Student: The target is a nitroreductase family deazaflavin-dependent oxidoreductase.

Target sequence: MTLASRLLRTRWFVRAPIVLFRSGLGFLAGGRLLLLGHRGRSTGEARYVVLEVTDRPAPGSWVVVAGLGPRSQWYRNVVADPRVLVWVGRRRHVRSTARTLPPDDGARLLDEYASRYARGWAVLEPVLREWAEPLAAERGEADWRRVVPVVELTALGP

Starting minibinder: LSPEARALLFLASFLRRARREDPDGAALPALAFVEEVAEDDDDDGPSSEEAARRHIRRLRRAGFDSAARFFARYFRLFFGPDFDTSDIFR

Folding the sequences together gives this model.
Amino acid sequence: MTLASRLLRTRWFVRAPIVLFRSGLGFLAGGRLLLLGHRGRSTGEARYVVLEVTDRPAPGSWVVVAGLGPRSQWYRNVVADPRVLVWVGRRRHVRSTARTLPPDDGARLLDEYASRYARGWAVLEPVLREWAEPLAAERGEADWRRVVPVVELTALGP
Amino acid sequence: LSPEARALLFLASFLRRARREDPDGAALPALAFVEEVAEDDDDDGPSSEEAARRHIRRLRRAGFDSAARFFARYFRLFFGPDFDTSDIFR
């Protein structure tokens, strides 16, 4: 029970939330996390990522943030193909569309998140600032929040 | 129990504890970040523990000591008592 067992345990542990959501147990996250199904922009293969729901503007709409910035693989994939699947709460396999919000709307939602979830913001803000401040400076943006990809996921159909 | 079943049981327990013991919901954003990093990393890359240590170091170097210490405690709940970050905070 050595290296191979340890690697299996580590990799499975990281991917266990994906299995939990796909098995219909995502409600254990209380609507605070969702599973996003997206497609690889080169391969077309199905891929999955667990994201924090930072806002819920309406029933069937969820807001998520690219914590690793515009180069994030899932973000680049949903820009290339906005047709996605969402698991959240008791909802499963929900066909949805992804739309990157305009910079002013994204920045406002980050500010609202910071006001509502102070400890969550303590986690998210340093992650965002690490890449967003240099990028904002490069683009001549005074407000680094404006360069953070904030994506609205909206359920399709009735 | 298989390793897969143990991971799912741990995760279910963690989610219940995080929702109960995290008044601002910080544990759930931290889990989501770990999952986002894992999705971005090469499948053949370092373990989640190595990625978690890298994140804590980034926070510390950026001057966010409180966030770095919160993450160190949070990841210890995931990886167990052998997860050691004392070198990061020296």
């Amino acid at each position: 029970m050595t290296l191979a067992s340890r690697l299996l345990r580590t990799r499975w542990f990281v991917r266990a939330p994906i299995v939990l959501f796909r098995s219909g147990l995502g409600f254990l996250a209380g609507g605070r996390l969702l599973l996003l199904g997206h497609r690889g922009r080169s391969t077309g293969e199905a891929r999955y990522v667990v994201l924090e729901v930072t806002d819920r503007p309406a029933p069937g709409s969820w807001v998520v943030v690219a914590g690793l910035g515009p180069r994030s693989q899932w973000y680049r994939n949903v820009v290339a193909d906005p047709r996605v699947l969402v698991w959240v709460g008791r909802r499963r396999h929900v066909r949805s569309t992804a739309r990157t919000l305009p910079p002013d709307d994204g920045a406002r939602l980050l500010d609202e998140y910071a006001s509502r979830y102070a400890r969550g913001w303590a986690v998210l803000e340093p992650v965002l600032r690490e890449w967003a401040e240099p990028l904002a400076a490069e683009r001549g943006e005074a407000d680094w929040r404006r360069v953070v990809p904030v994506v609205e996921l909206t359920a399709l159909g009735p | 129990l298989s390793p897969e079943a143990r991971a799912l049981l741990f995760l279910a327990s963690f989610l219940r504890r995080a929702r109960r013991e995290d008044p601002d919901g910080a544990a759930l954003p931290a889990l989501a970040f770990v999952e986002e990093v894992a999705e971005d990393d090469d499948d053949d890359g370092p373990s989640s523990e190595e990625a978690a240590r890298r994140h804590i170091r980034r926070l510390r170097r950026a001057g966010f000591d409180s966030a770095a210490r919160f993450f160190a405690r949070y990841f210890r709940l995931f990886f167990g008592p052998d997860f050691d970050t004392s070198d990061i905070f020296r």

However plausible they seem, the structures and binding effects here are all computed, not measured.

What does E36Q+E49K+F79Y do to the binder?

Tutor: The modelled interaction stays about the same, so the start remains the working design. In helix 2, Q36 keeps the hydrogen bonds E36 makes to target W74 and the G67 backbone, suggesting that the charge is dispensable here. Position 49 in helix 3 has no steady contact either way, and Y79 in helix 4 only grazes target T10.

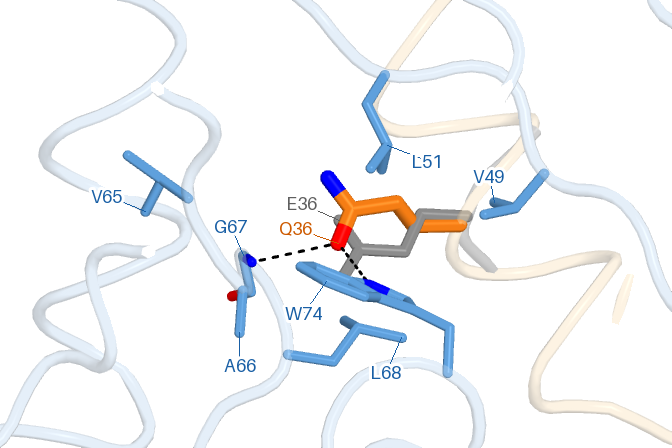
E36Q near target L51, G67, L68 and W74, with the old side chain gray, the new one orange and target residues blue. Each close-up shows one of several predicted models, with close polar atoms joined by dashes; only those that persist from model to model count as bonds in the text.

Student: What about F78W, in helix 4?

Tutor: Predicted binding is essentially unchanged, and we keep the phenylalanine. F78 rests on target F13, while the larger tryptophan also reaches R9 and T10. There seems to be room for it, but no reward.

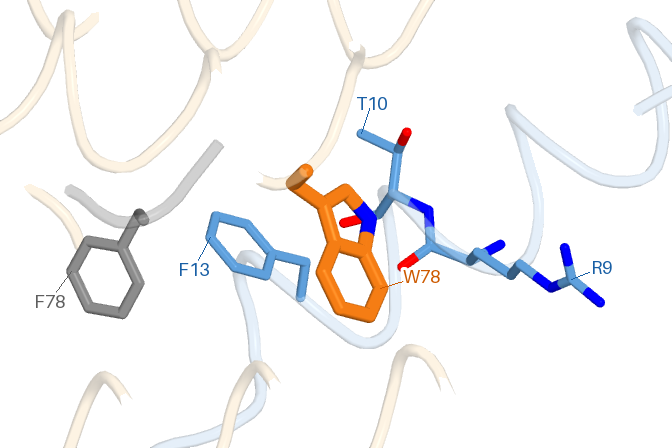
F78W beside target R9, T10 and F13, with the old binder laid onto the new pose.

Student: And A32H+V37I+D42Y?

Tutor: This is computed to be very unfavorable, leaving no reliable binding pose. In helix 2, A32 lies against target L51 and E52, and V37 against L68; loop residue D42 just brushes target R11. Histidine may be too bulky for the alanine's place, though any of the three could be responsible.

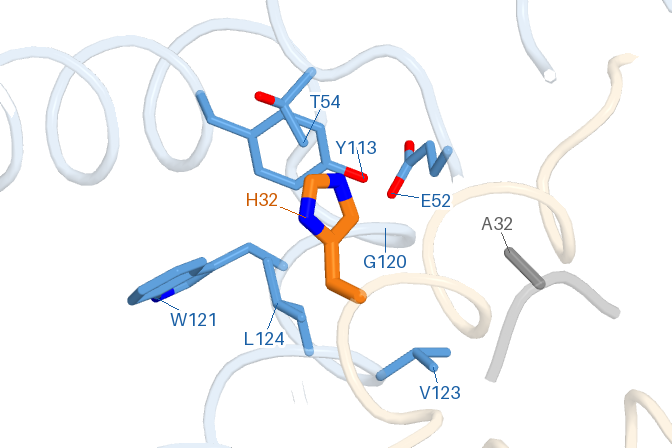
A32H near target E52, Y113 and V123, with the variant laid onto the earlier design's pose.

Student: How does A7S+E35R+F78Y fare?

Tutor: The modelled interaction gets much weaker, with no dependable placement of the binder. A7 in helix 1 and F78 both touch target F13, and E35 in helix 2 lies on target P17 and V50. Adding hydroxyls and a long cationic side chain plausibly suits this nonpolar patch poorly, but their effects can't be separated.

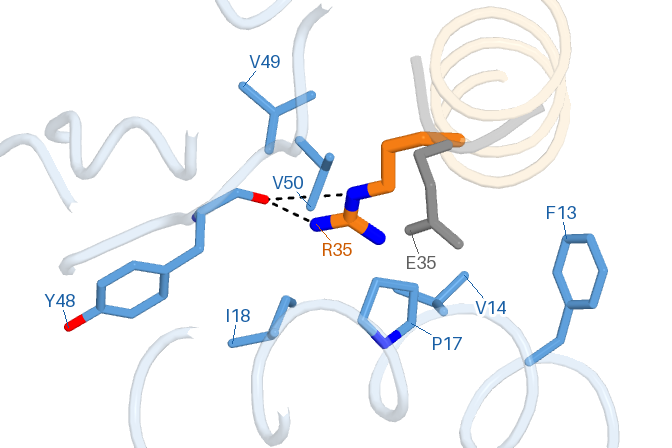
E35R among target F13, V14, P17 and V50.

Student: What happens with L15R?

Tutor: That single change is computed to be strongly unfavorable, and the pose becomes uncertain. Binder L15, in helix 1, nestles against target L20 and L28. Arginine probably forces a charge between leucines that cannot compensate for the water it loses.

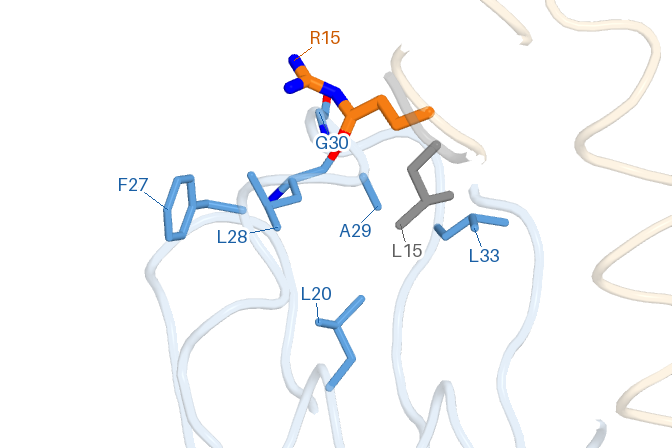
L15R beside target L20, F27 and L28.

Student: And L31Q+E36N+F64P?

Tutor: The modelled interaction weakens sharply, with no trustworthy pose. In the working design, L31 in helix 2 skims target P17 and L33, and loop residue F64 has no steady contact. Asparagine may be too short for the hydrogen bonds E36 makes, although the other changes could also disturb the fold.

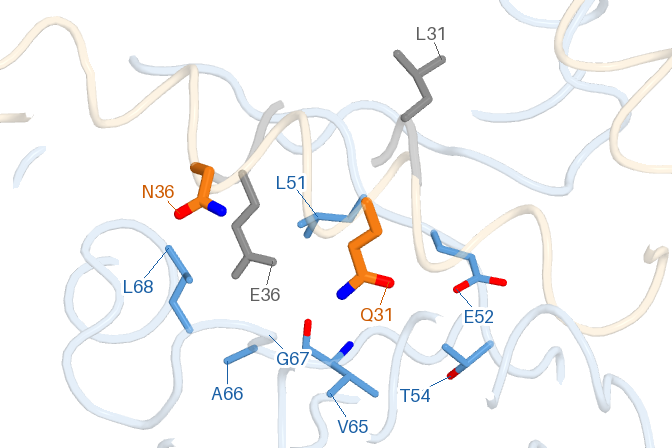
E36N and L31Q, with target L51, G67 and L68 drawn and the variant laid onto the earlier design's pose.

Student: What does E35L do?

Tutor: The modelled interaction gets stronger, and this variant becomes the working design. Leucine keeps the glutamate's contacts with target P17 and V50 and adds F13. A hydrocarbon side chain likely matches these greasy neighbors better than a charged one.

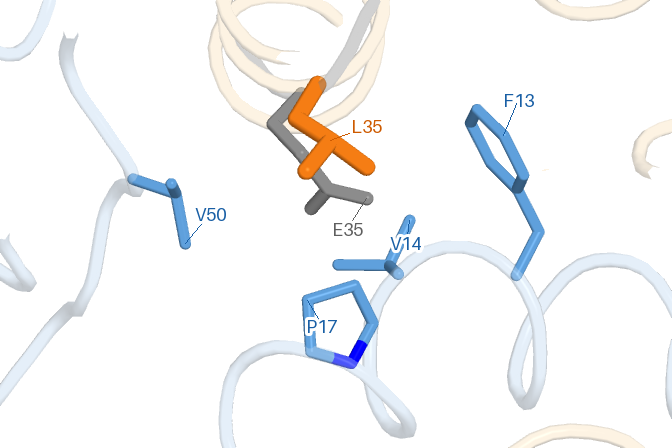
E35L among target F13, V14, P17 and V50.

Student: How about A7I+A26R+R58F?

Tutor: The combination is computed to be unfavorable, so we leave it. I7 makes only glancing contact. At position 26 in helix 2, arginine brings a positive charge close to target R119. In helix 3, F58 touches target V127 but gives up the salt bridge from R58 to target E130. Either electrostatic change could explain the loss.

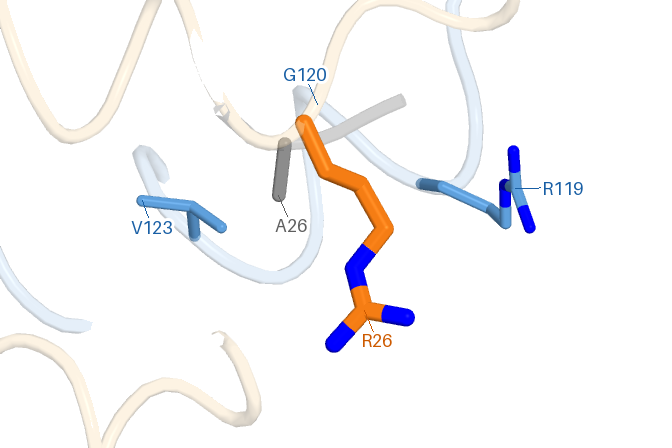
A26R near target R119, G120 and V123.

Student: And L8I+D41G+F70R?

Tutor: Here the modelled interaction strengthens, and all three join the working design. I8 in helix 1 covers target A16, V19 and L20, just as leucine does. Neither loop position 41 nor position 70 in helix 4 has a steady contact before or after. Binder R19 gains a hydrogen bond to the backbone of target L28, but other contacts disappear, so the gain has no clear explanation.

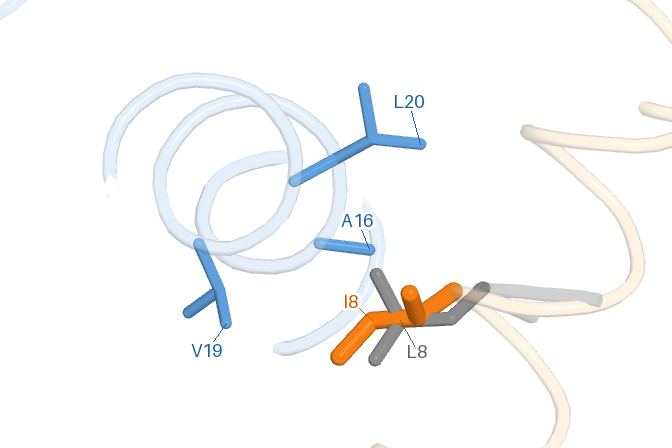
L8I against target A16, V19 and L20.

Student: What comes of F33Y, in helix 2?

Tutor: It is computed to be favorable and is carried forward. The ring stays on target L68 and V127 while losing contact with G67. Elsewhere, binder D22 forms a salt bridge with target R119. The new hydroxyl has no evident partner, so the benefit may come from a small adjustment in fit.

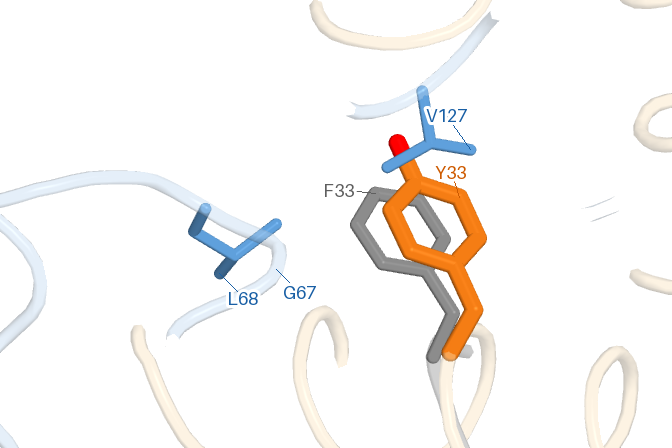
F33Y beside target G67, L68 and V127.

Student: What about D42V+F71H+D82E?

Tutor: The modelled interaction gets weaker, and the working design stands. V42 hardly reaches target Q73. F71, in helix 4, covers target V123 and V127, contacts that the more polar histidine loses. In a loop, E82 fails to keep the salt bridge from D82 to target R9. Both losses may contribute.

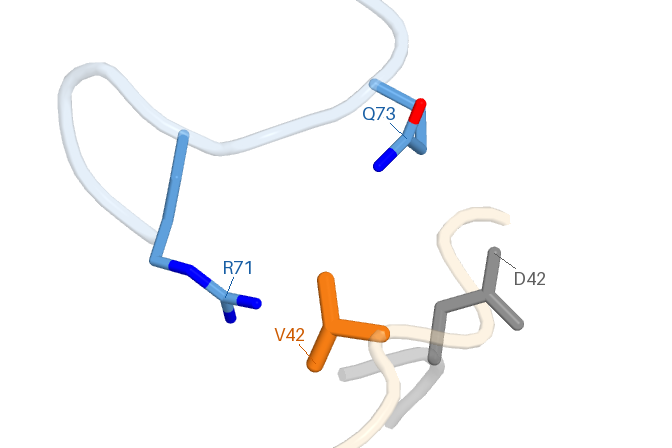
D42V near target R71 and Q73, with the old binder laid onto the new pose.

Student: And L15Y+R19E+F79W?

Tutor: These are computed to be unfavorable together and are dropped. Y15 touches target L28 and A29 but leaves L20. In helix 1, E19 loses the arginine's contacts with target A29 and G30. W79 trades contact with target F13 for a backbone hydrogen bond to R9. My inference is that helix 1 fits less snugly.

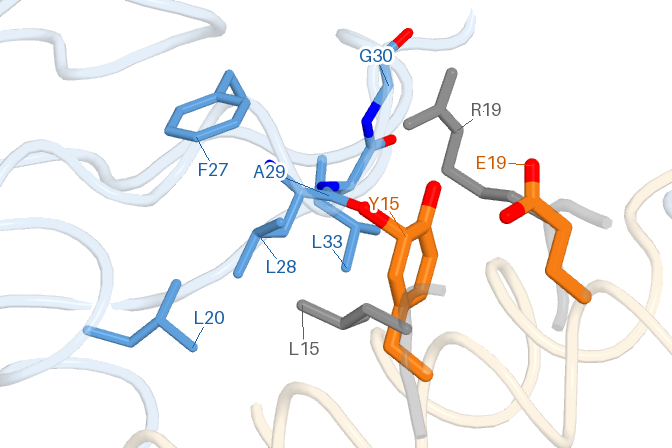
L15Y and R19E near target L20, L28, A29 and G30.

Student: What does E36P do?

Tutor: The modelled interaction becomes far weaker, and the binder shifts. E36 lies against target V49, L51, L68 and W74, hydrogen bonding to W74 and the G67 backbone. Proline keeps none of this. It also lacks the backbone NH used within a helix, so distortion of helix 2 may add to the cost.

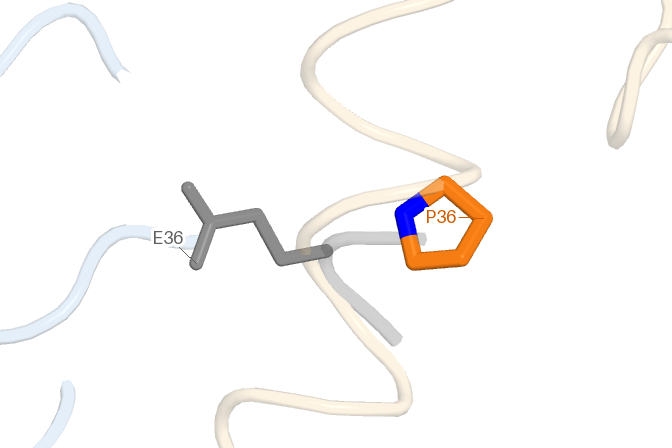
E36P, with the old binder laid onto the new pose and no target residue close enough to draw.

Student: How does A7V+F64L+F79W turn out?

Tutor: Predicted binding weakens, so nothing is kept. V7 settles against target W12, and W79 stays on target F13. In the working design, F64 now lies across target P126, R129 and E130, whereas L64 touches R119 instead. Losing that broad aromatic contact may matter, but it isn't tested alone.

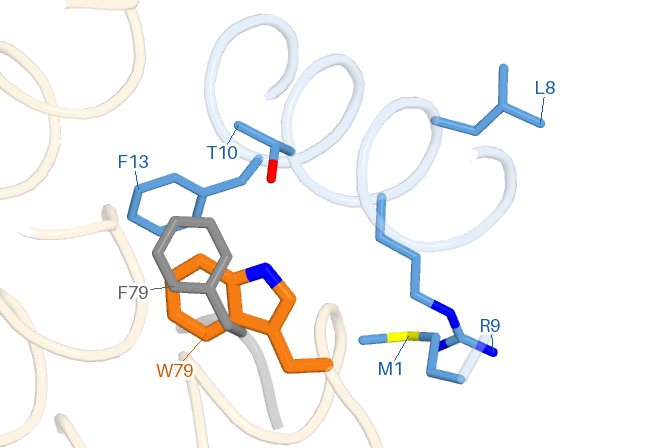
F79W near target R9, T10 and F13.

Student: And F10D+P29A+F75M?

Tutor: The modelled interaction gets stronger, giving a new working design with a shifted pose. Position 10 in helix 1 has no steady contact before or after. Binder A29, in helix 2, keeps target E52 but loses the proline's contacts with G120 and V123. M75 in helix 4 newly reaches target F13, as does binder L31, while binder D24 engages target R32 and R119. Better coverage of F13 may help, though no single change can be credited.

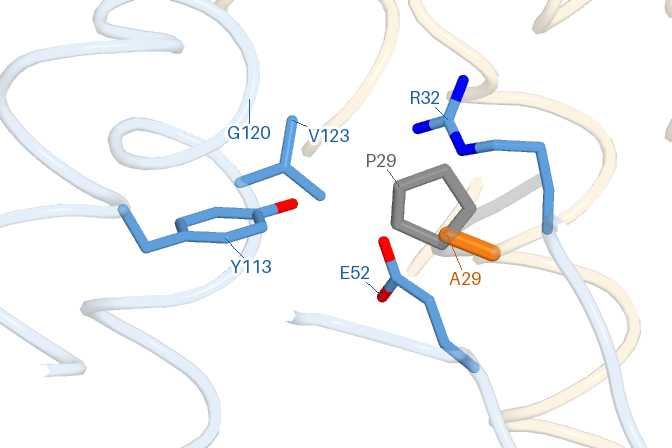
P29A near target E52, G120 and V123.

Student: What about R16M+L31T+M75L?

Tutor: That set is computed to be unfavorable, and we pass it over. M16 in helix 1 keeps the arginine's contact with target L28, and L75 still touches target F13. The shorter, more polar T31 loses F13, and binder D24 loses its salt bridge to target R119. Those are plausible costs.

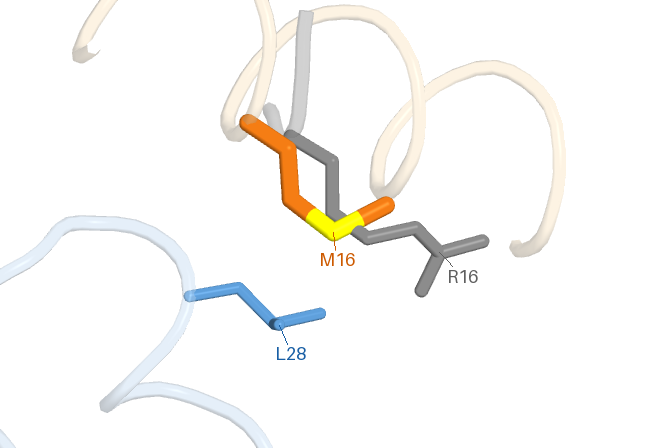
R16M beside target L28.

Student: And D10E+E36A+E39D?

Tutor: The modelled interaction gets much weaker and the pose moves, so this is discarded. E10 only grazes target A4 and L8. A36 loses both hydrogen bonds and scarcely touches target L68. In helix 2, D39 keeps target V49 but loses the salt bridge and backbone hydrogen bond to R47. Both shortened side chains probably lack the necessary reach.

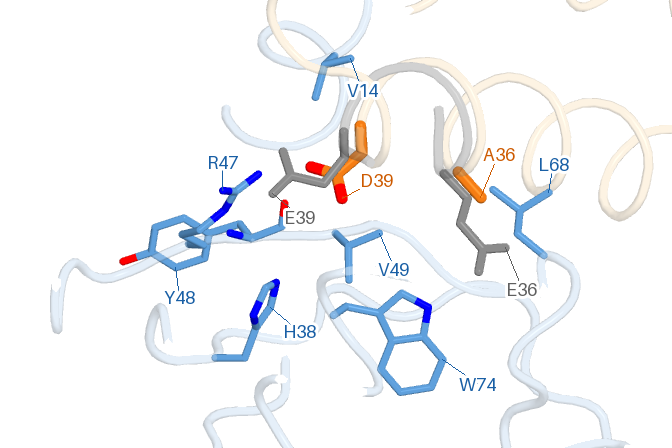
E36A and E39D near target R47, V49, L68 and W74.

Student: What happens with L28V+E36Q+D40H, all in helix 2?

Tutor: They are computed to be highly unfavorable, with a displaced pose, and are not adopted. Binder V28 keeps target L33 but loses R32. Q36 retains only target L68, and H40 loses the aspartate's contact with L68 and its hydrogen bond to the backbone of target Q73. Since E36Q is tolerated in the first variant, its companions or the altered background may be responsible.

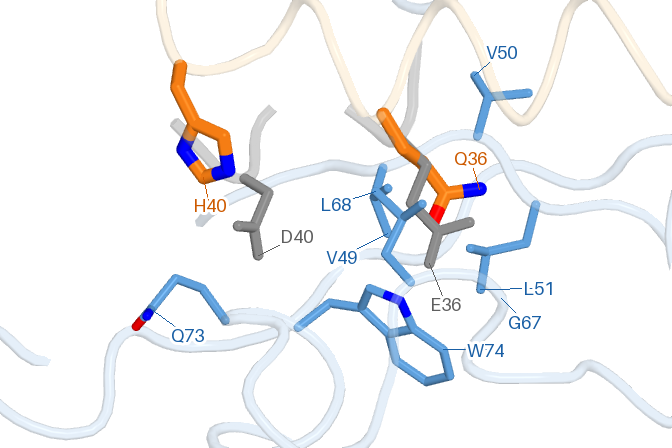
E36Q and D40H near target G67, L68, Q73 and W74.

Student: Which design is best overall?

Tutor: The working design carrying L8I+F10D+P29A+F33Y+E35L+D41G+F70R+F75M. Its modelled interaction is much stronger than the start's, and its interface is confidently predicted.

Final sequence: LSPEARAILDLASFLRRARREDPDGAALAALAYVLEVAEDGDDDGPSSEEAARRHIRRLRRAGFDSAARRFARYMRLFFGPDFDTSDIFR

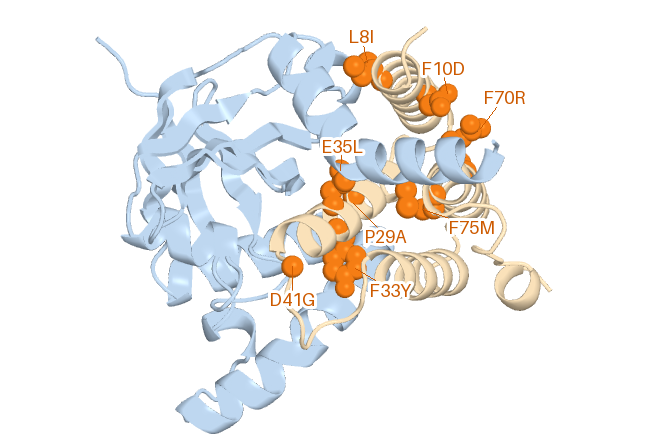
The final complex, with the target pale blue, the binder pale orange and side chains that differ from the start as orange spheres.

Student: So what does this target want from a binder?

Tutor: The predictions favor nonpolar side chains over its greasy surface: binder I8, L11 and L15 along target A16, P17, V19, L20 and L28, and binder L31, L35, M75 and F78 around target F13. Single changes support leucine at 35, leucine over arginine at 15, and tyrosine at 33, beside target V127.

They also favor a long hydrogen-bonding side chain at binder position 36, preferably the established glutamate, reaching target G67 and W74. With less direct evidence, they support keeping binder A32 small, D40 by the backbone of target Q73, and opposite charges paired: binder E39 with target R47, D24 with target R119, and R58 with target E130.

Avoid arginine at 15 and proline at 36. Be wary, too, of shortening 36 or 39, putting polar groups on the F13 patch or adding positive charge near target R119, though those warnings rest on combined changes.